A binder for this site on a DsrE/DsrF/DrsH-like family protein from Bacteroidota has to suit a chemically mixed surface. Aromatic and aliphatic side chains lie among amides, charged groups and exposed backbone, so covering the nonpolar patches risks stripping water from their polar neighbours.

Target sequence: MKNILAGVILAFSFFSSYSQDTNQKIIIDVTSTNFKVYQSVLLTLKIMTKSHPNTQFDVIAYGEAVPMMMKNQSVVANKILKYKNNSNVTFTACEVSMSLFNIKREQLLDGVLTVENAIDDIVKKQEKGWGYIKSGG

Starting minibinder, 92 residues: SIREEIIRILEQALTKTQLLLMNTEMILRETQRRIAHPEEVEEEDQEDVLPSLARIVGRKVTLEEAEAAMKRAIAAKKAKIRTLITLILILS

Predicted complex (target, then binder):
């Protein structure tokens, strides 16, 4: 009985670990005007894209974080632009937030995507099995 | 009405200017931190802030030039905010 239980636990552990490593999709939620948060996001991407090269990351900025994605306002523009050729990393801005602040698509960094409503998109992605990380909080 | 439309436009401009002020103040604080504590800036983070500003300006920008520019931008945004608030109050 003990040997059978130990065998089942070990098999389950291997299966669970393998599944997570090969197919993860992760949302990174950014909502504040905060340089330390932006640095943390870019550091997380640097580390995790190396350790999990097949994991998909979507950095979603909305509310007061929209300037993170803007050509003339982003303090991390050069780091964001380095990912333009990495199909597993996307940066996304919220159209509801852009409309609130009268920010146009032309003001976004090249390659930044938009979604109509960031909160709706985050919920839909979680329903599809995406992991969720709130940056800064 | 035309008055209500003007107020709406002014309120949107106020909201945008407040957002951009917050962003500019964030840049100033980080610039000042780098002036005071240059040893705390990691090599990989050297490409943050200044290189982004250099791309916009089209030339290399020192920390001191960035600080001065941010202080001027903040003063201008604060003045714009005061003007927008005054106009909204007059029209209300």
């Amino acid at each position: 009985m003990k040997n059978i239980l130990a065998g089942v636990i070990l098999a389950f552990s291997f299966f669970s670990s393998y599944s997570q490593d090969t197919n993860q999709k992760i949302i990174i939620d950014v909502t504040s005007t905060n340089f330390k948060v932006y640095q943390s996001v870019l550091l997380t991407l640097k580390i995790m894209t190396k350790s999990h090269p097949n994991t998909q990351f979507d950095v979603i900025a909305y509310g007061e974080a929209v300037p993170m994605m803007m050509k003339n306002q982003s303090v991390v523009a050069n780091k964001i632009l380095k990912y333009k050729n990495n199909s597993n990393v996307t940066f996304t801005a919220c159209e509801v937030s852009m409309s609130l602040f009268n920010i146009k698509r032309e003001q976004l960094l090249d390659g930044v995507l938009t979604v109509e409503n960031a909160i709706d998109d985050i919920v839909k992605k979680q329903e599809k099995g995406w992991g969720y990380i709130k940056s800064g909080g | 009405s035309i008055r209500e439309e003007i107020i709406r436009i002014l309120e949107q401009a106020l909201t945008k200017t407040q957002l951009l002020l917050m962003n500019t103040e964030m840049i100033l604080r980080e610039t000042q931190r780098r002036i005071a504590h240059p040893e705390e800036v990691e090599e990989e983070d050297q490409e943050d802030v200044l290189p982004s500003l250099a791309r916009i300006v089209g030339r290399k920008v020192t920390l001191e030039e960035a600080e001065a520019a941010m202080k001027r931008a903040i003063a201008a945004k604060k003045a714009k905010i005061r003007t927008l608030i005054t106009l909204i109050l007059i029209l209300s």

The binder meets the target with two helices. Helix 1 runs from target Phe101 past Pro67 to Phe35, while helix 2 sets acidic side chains against target Lys46, Lys79 and Lys82. Each step mutates the best design so far, called the template, and is compared with it. All structures and outcomes are computed predictions, and none has been confirmed by experiment.

Following L19M/N23D, the target is predicted to be bound far worse than by the template. In the template, Leu19 of helix 1 rests against target Glu64, Pro67 and Phe101, while binder Asn23 touches Pro67 and hydrogen bonds to the backbone of target Gln73. The variant cannot be placed reliably, so its contacts are unknown. Aspartate lacks the amide donor of asparagine, and methionine is more flexible than leucine, but their effects cannot be separated.

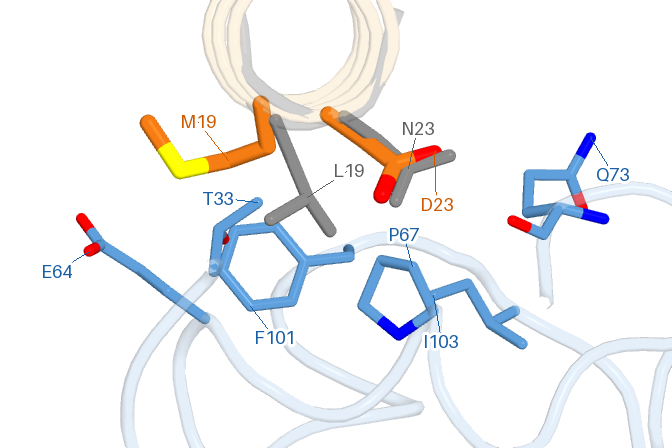
L19M/N23D overlaid on the template's pose, with old side chains in gray, new ones in orange, and target Thr33, Glu64, Pro67, Gln73, Phe101 and Ile103 in blue. Dashes in these pictures mark polar contacts in a single prediction; the text goes by what most predictions agree on, which may be fewer bonds.

As for L19V, the variant is expected to bind more loosely than the template. Valine still meets target Pro67 and Phe101 but no longer reaches Glu64, and binder Lys16 loses its hydrogen bond to the backbone of target Asn102. Both side chains are nonpolar, which suggests that the extra reach of leucine matters.

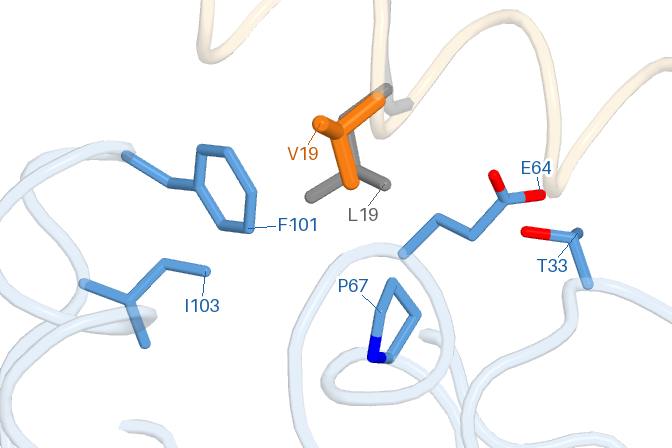
L19V beside target Thr33, Glu64, Pro67, Phe101 and Ile103.

In terms of predicted binding, L20Q/R55F is a large setback. The template holds one target loop from both helices, with binder Leu20 against target Gln73 and binder Arg55 hydrogen bonded to the backbone of target Lys71. No dependable arrangement emerges for the variant. Glutamine makes the first position polar and phenylalanine removes the donor at the second, and either could contribute.

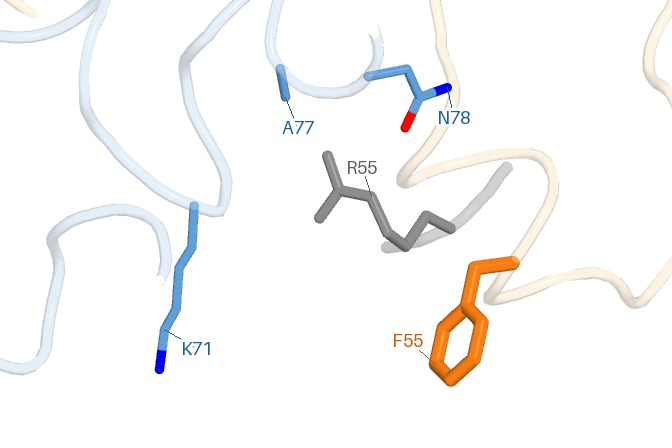
R55F with target Lys71, Ala77 and Asn78.

After M26K, the target is modelled as far less well bound. Met26 of helix 1 nestles among target Thr33, Asn34, Phe35, Tyr38 and Val75, whereas lysine only hydrogen bonds to the side chain and backbone of Thr33. The binder shifts, gaining contacts through Lys16 and Leu20 but losing those of Met22 with target Glu64 and Asp45 with target Gln39. A charged tip appears to be a poor substitute for a thioether in this partly aromatic patch.

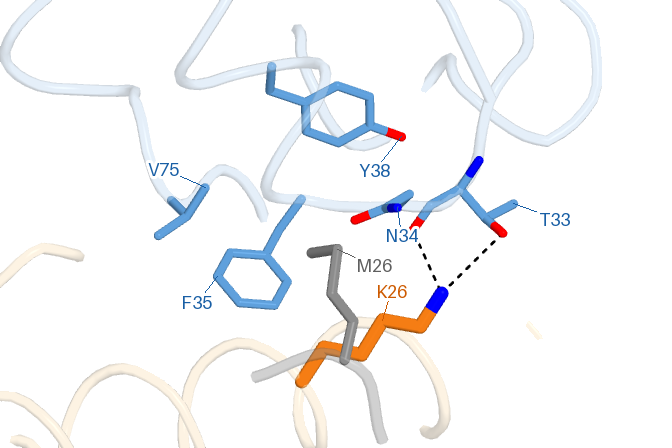
M26K among target Thr33, Asn34, Phe35, Tyr38 and Val75.

With E30Q, the binder is predicted to hold the target far more loosely. Glu30 of helix 1 lies against target Phe35, and the glutamine variant has no trustworthy placement. That contact does not explain the loss, since the two side chains are nearly the same size. The negative charge may matter near a lysine-bearing target surface, although Glu30 forms no salt bridge.

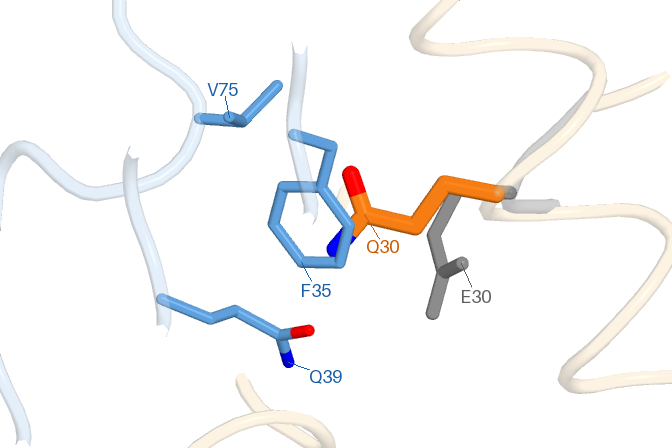
E30Q overlaid on the template's pose, with target Phe35, Gln39 and Val75.

For computed binding, M22F/I27M is a large move backward. Binder Met22 touches target Thr33 and Glu64, and phenylalanine keeps only Thr33. Binder Ile27 touches target Val75, and methionine extends this to Phe35, Asn72, Gln73 and Ser74. The binder repositions, bringing Leu50 and Ser52 to target Asn72, while its Met26 parts from target Thr33, Asn34 and Tyr38. The new loop contacts seem not to repay that disruption, for which neither mutation can be singled out.

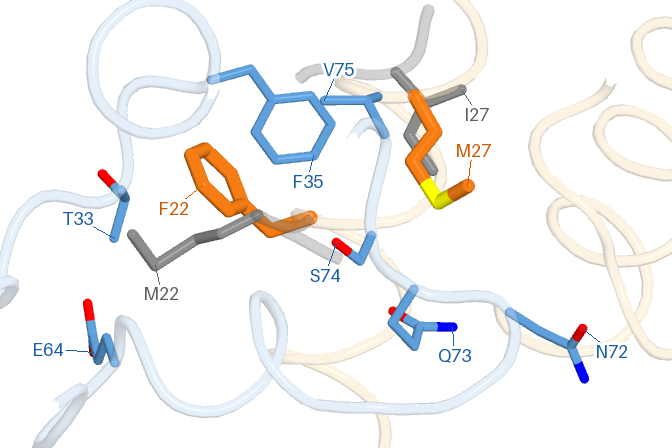
M22F/I27M with target Thr33, Phe35, Glu64 and Asn72 through Val75.

Following M22E, the target is expected to be bound far worse than by the template. Methionine at this position lies against target Thr33 and Glu64, but the glutamate variant yields no credible complex. A likely cause is that the new carboxylate would sit beside that of Glu64, adding repulsion while removing nonpolar surface.

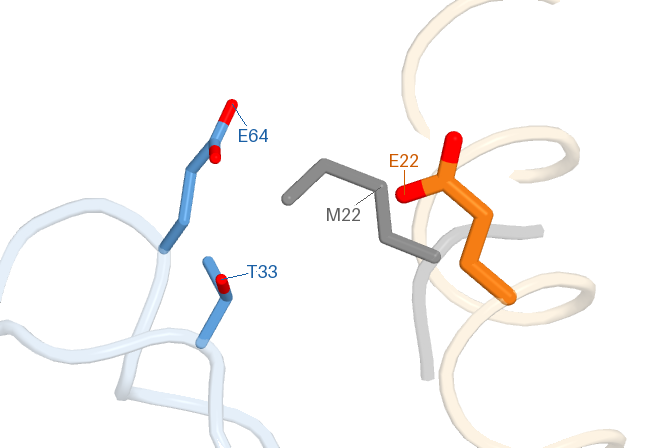
M22E beside target Thr33 and Glu64.

As for M26W, the variant is predicted to bind far more loosely. Its position on the target is too uncertain to compare with the fit of methionine against target Thr33, Asn34, Phe35, Tyr38 and Val75. Tryptophan is largely nonpolar but also broad and rigid, so this patch probably selects for shape as well as hydrophobicity.

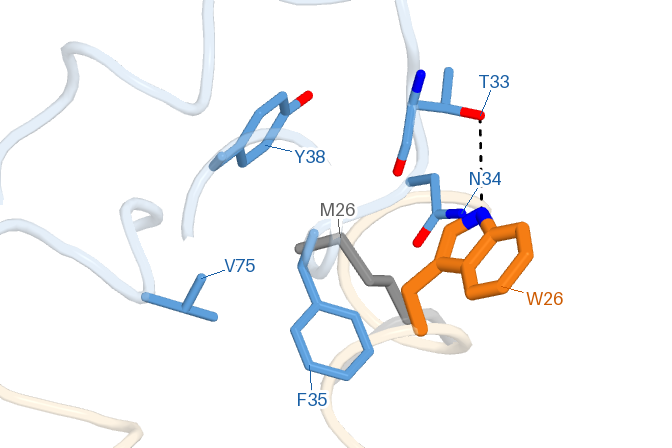
M26W with target Thr33, Asn34, Phe35, Tyr38 and Val75.

In terms of predicted binding, Q12H is an improvement, and this variant becomes the template. At one end of the helix 1 interface, Gln12 hydrogen bonds to the backbone of target Ser99 and touches Asn102. Histidine keeps only the Asn102 contact, while Pro51 of binder helix 2 comes against target Val75. The local contacts do not account for the gain, which may reflect a small change in how the binder sits.

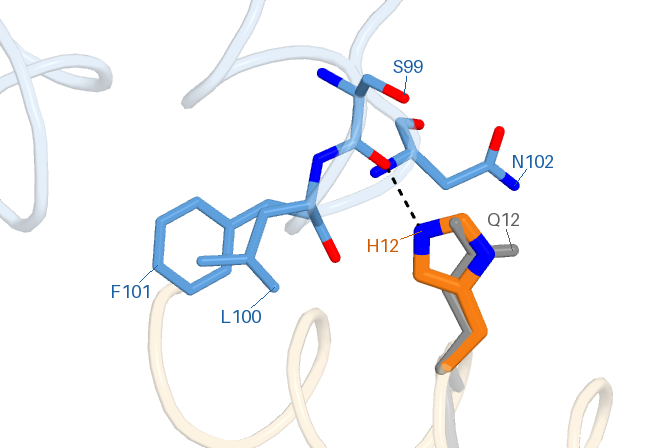
Q12H beside target Ser99, Leu100, Phe101 and Asn102.

After I27E/L50Y, the target is modelled as far less well bound than by the template. Ile27 of helix 1 covers target Val75, and Leu50 of helix 2 leans on target Gln73. The variant's contacts cannot be assigned with confidence. A carboxylate facing valine would be costly to desolvate, and tyrosine might crowd the loop, but this step does not distinguish the two.

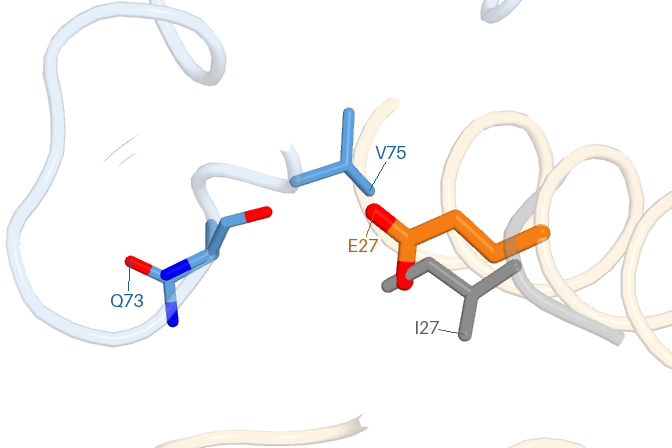
I27E overlaid on the template's pose, with target Gln73 and Val75.

With K16V/M26Y, the binder is expected to hold the target far more loosely. No reliable placement is found. The valine side chain cannot replace the hydrogen bond from Lys16 to the backbone of target Asn102, and tyrosine puts a rigid ring where Met26 fits against target Phe35 and Tyr38. The result resembles that of M26W, although K16V may share the responsibility.

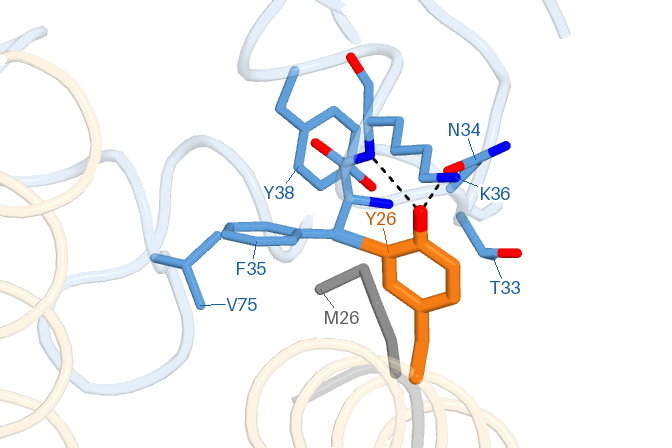
M26Y among target Thr33, Asn34, Phe35, Lys36, Tyr38 and Val75.

For computed binding, M22K is a setback relative to the template. Lysine preserves the contact with target Thr33 and forms a salt bridge to Glu64, against which methionine simply rests. However, binder His12, Leu50 and Pro51 lose touch with target Asn102, Gln73 and Val75, respectively. Positive charge seems better tolerated here than negative, as would suit a position beside glutamate, yet neutral methionine outranks both.

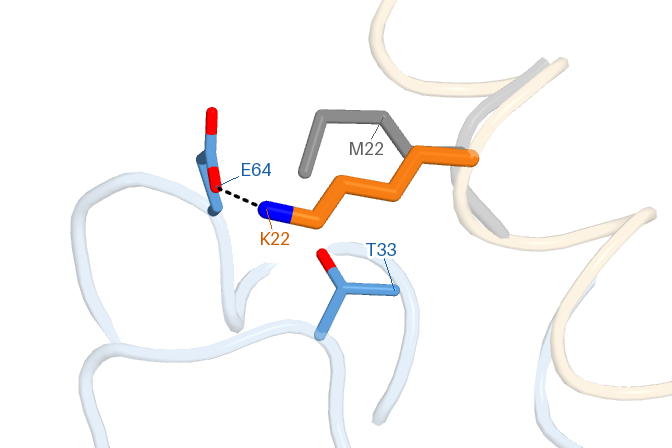
M22K beside target Thr33 and Glu64.

Following T15R/P51K, the target is predicted to be bound better, and both mutations join Q12H in the template. Thr15 of helix 1 touches only target Phe101, whereas arginine also lies along Leu100 and hydrogen bonds to its backbone. In helix 2, Pro51 touches target Val75 and Asn78, and lysine retains Asn78. Binder Glu44 gains a salt bridge to target Lys82, and binder Asp48 gains a hydrogen bond to target Asn78 and contact with Lys79. Meanwhile, binder His12, Met26 and Leu50 release target Asn102, Val75 and Gln73, respectively. The reach of arginine may help, as may the removal of a proline from a helix, but the gain can be assigned only to the pair.

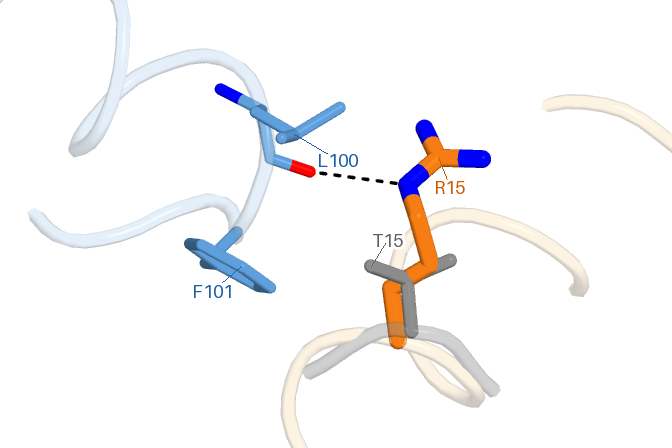
T15R with target Leu100 and Phe101.

As for R55T, the variant is expected to bind about as well as the template, which keeps Arg55. The hydrogen bond to the backbone of target Lys71 gives way to threonine resting against Asn72. Binder Leu20 picks up target Met70, and binder Lys16 leaves target Phe101. The arginine hydrogen bond therefore appears replaceable in this background.

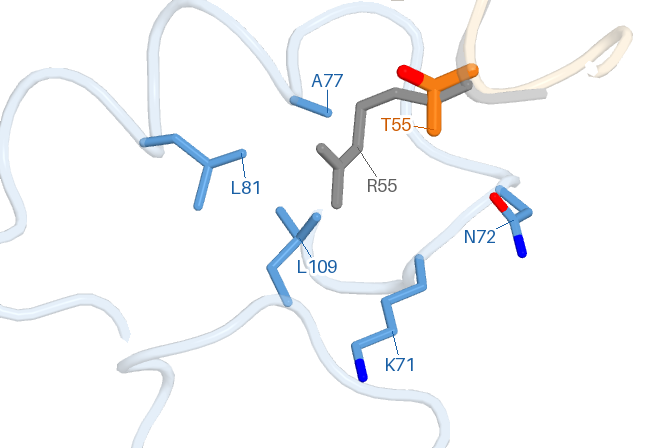
R55T with target Lys71, Asn72, Ala77, Leu81 and Leu109.

In terms of predicted binding, L19Y/D48Y is a move backward. Tyr19 keeps the partners of leucine, adds target Ile103 and hydrogen bonds to the backbone of target Gly63 and Val66. Tyr48 lies against target Asn78, Lys79 and Lys82 but forfeits the hydrogen bond to Asn78 and the salt bridge to Lys82. Binder Lys16, Leu20 and Met26 gain contacts, yet Arg15 no longer lies against target Leu100 and Phe101, and Lys16 also leaves Phe101. Crowding near Phe101 or the lost charge pairing could outweigh the additions.

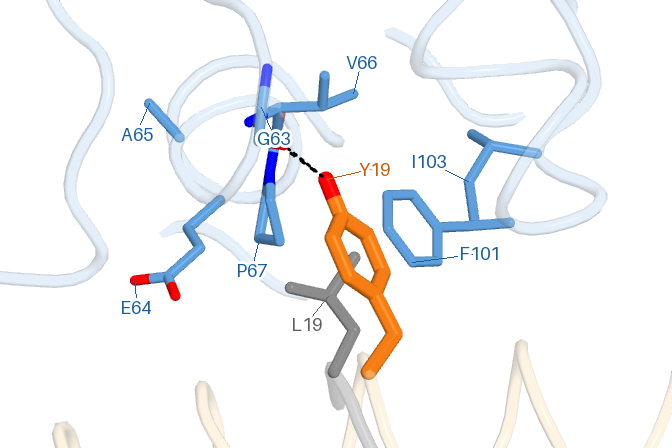
L19Y with target Gly63 through Pro67, Phe101 and Ile103.

After L19A, the target is modelled as less well bound than by the template. Alanine retains target Phe101 but falls short of Glu64 and Pro67. As with valine, the shorter side chain seems unable to span the surface that leucine covers.

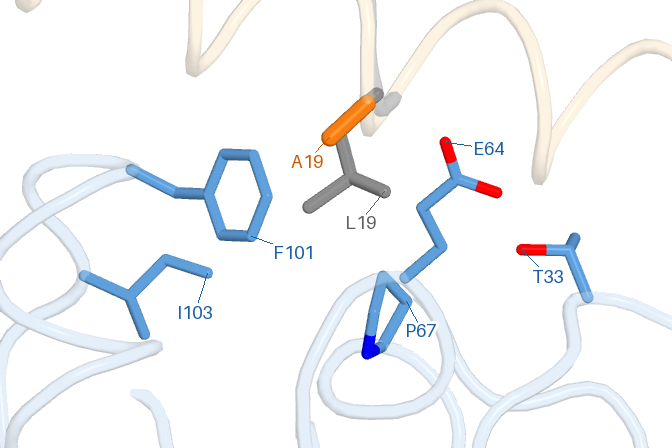
L19A beside target Thr33, Glu64, Pro67, Phe101 and Ile103.

The best design overall carries Q12H/T15R/P51K. It is predicted to bind far better than the starting design, and its interface is modelled with confidence.

Final sequence: SIREEIIRILEHALRKTQLLLMNTEMILRETQRRIAHPEEVEEEDQEDVLKSLARIVGRKVTLEEAEAAMKRAIAAKKAKIRTLITLILILS

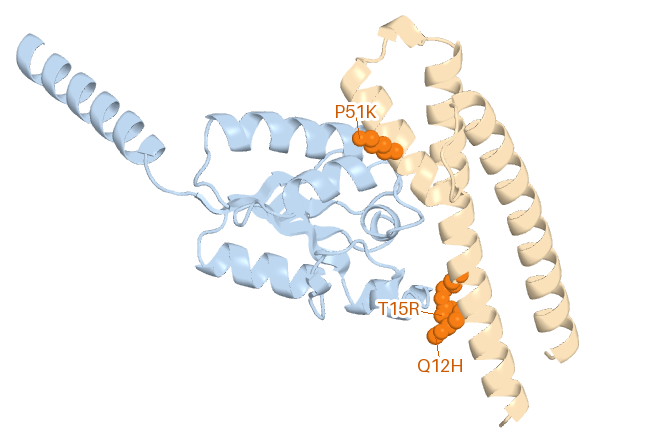
The whole final complex, with the target in pale blue, the binder in pale orange and the side chains of Q12H/T15R/P51K as orange spheres.

The predictions favor a helix 1 centred on medium-sized nonpolar side chains: Leu19 spanning target Glu64, Pro67 and Phe101, Met22 against target Thr33 and Glu64, and Met26 against target Phe35 and Tyr38. They also favor glutamate over glutamine at binder position 30 and histidine over glutamine at 12, although the contacts explain neither preference and His12 makes no target contact in the final complex. Binder Lys16, Leu20, Asn23 and Ile27 line the same interface, but they are changed only in pairs, so their individual needs remain uncertain.

Around this centre, the favored design combines Arg15, which reaches the backbone of target Leu100, with lysine in place of Pro51. It keeps Glu44, Asp45 and Asp48 of helix 2 opposite the target's lysines, while position 55 accepts either arginine or threonine. The predictions argue against shortening binder residue 19, charging residue 22, placing lysine or a bulky ring at 26, and neutralizing 30. They also suggest that a new hydrogen bond or salt bridge is not enough to justify disturbing the fit of the central nonpolar residues.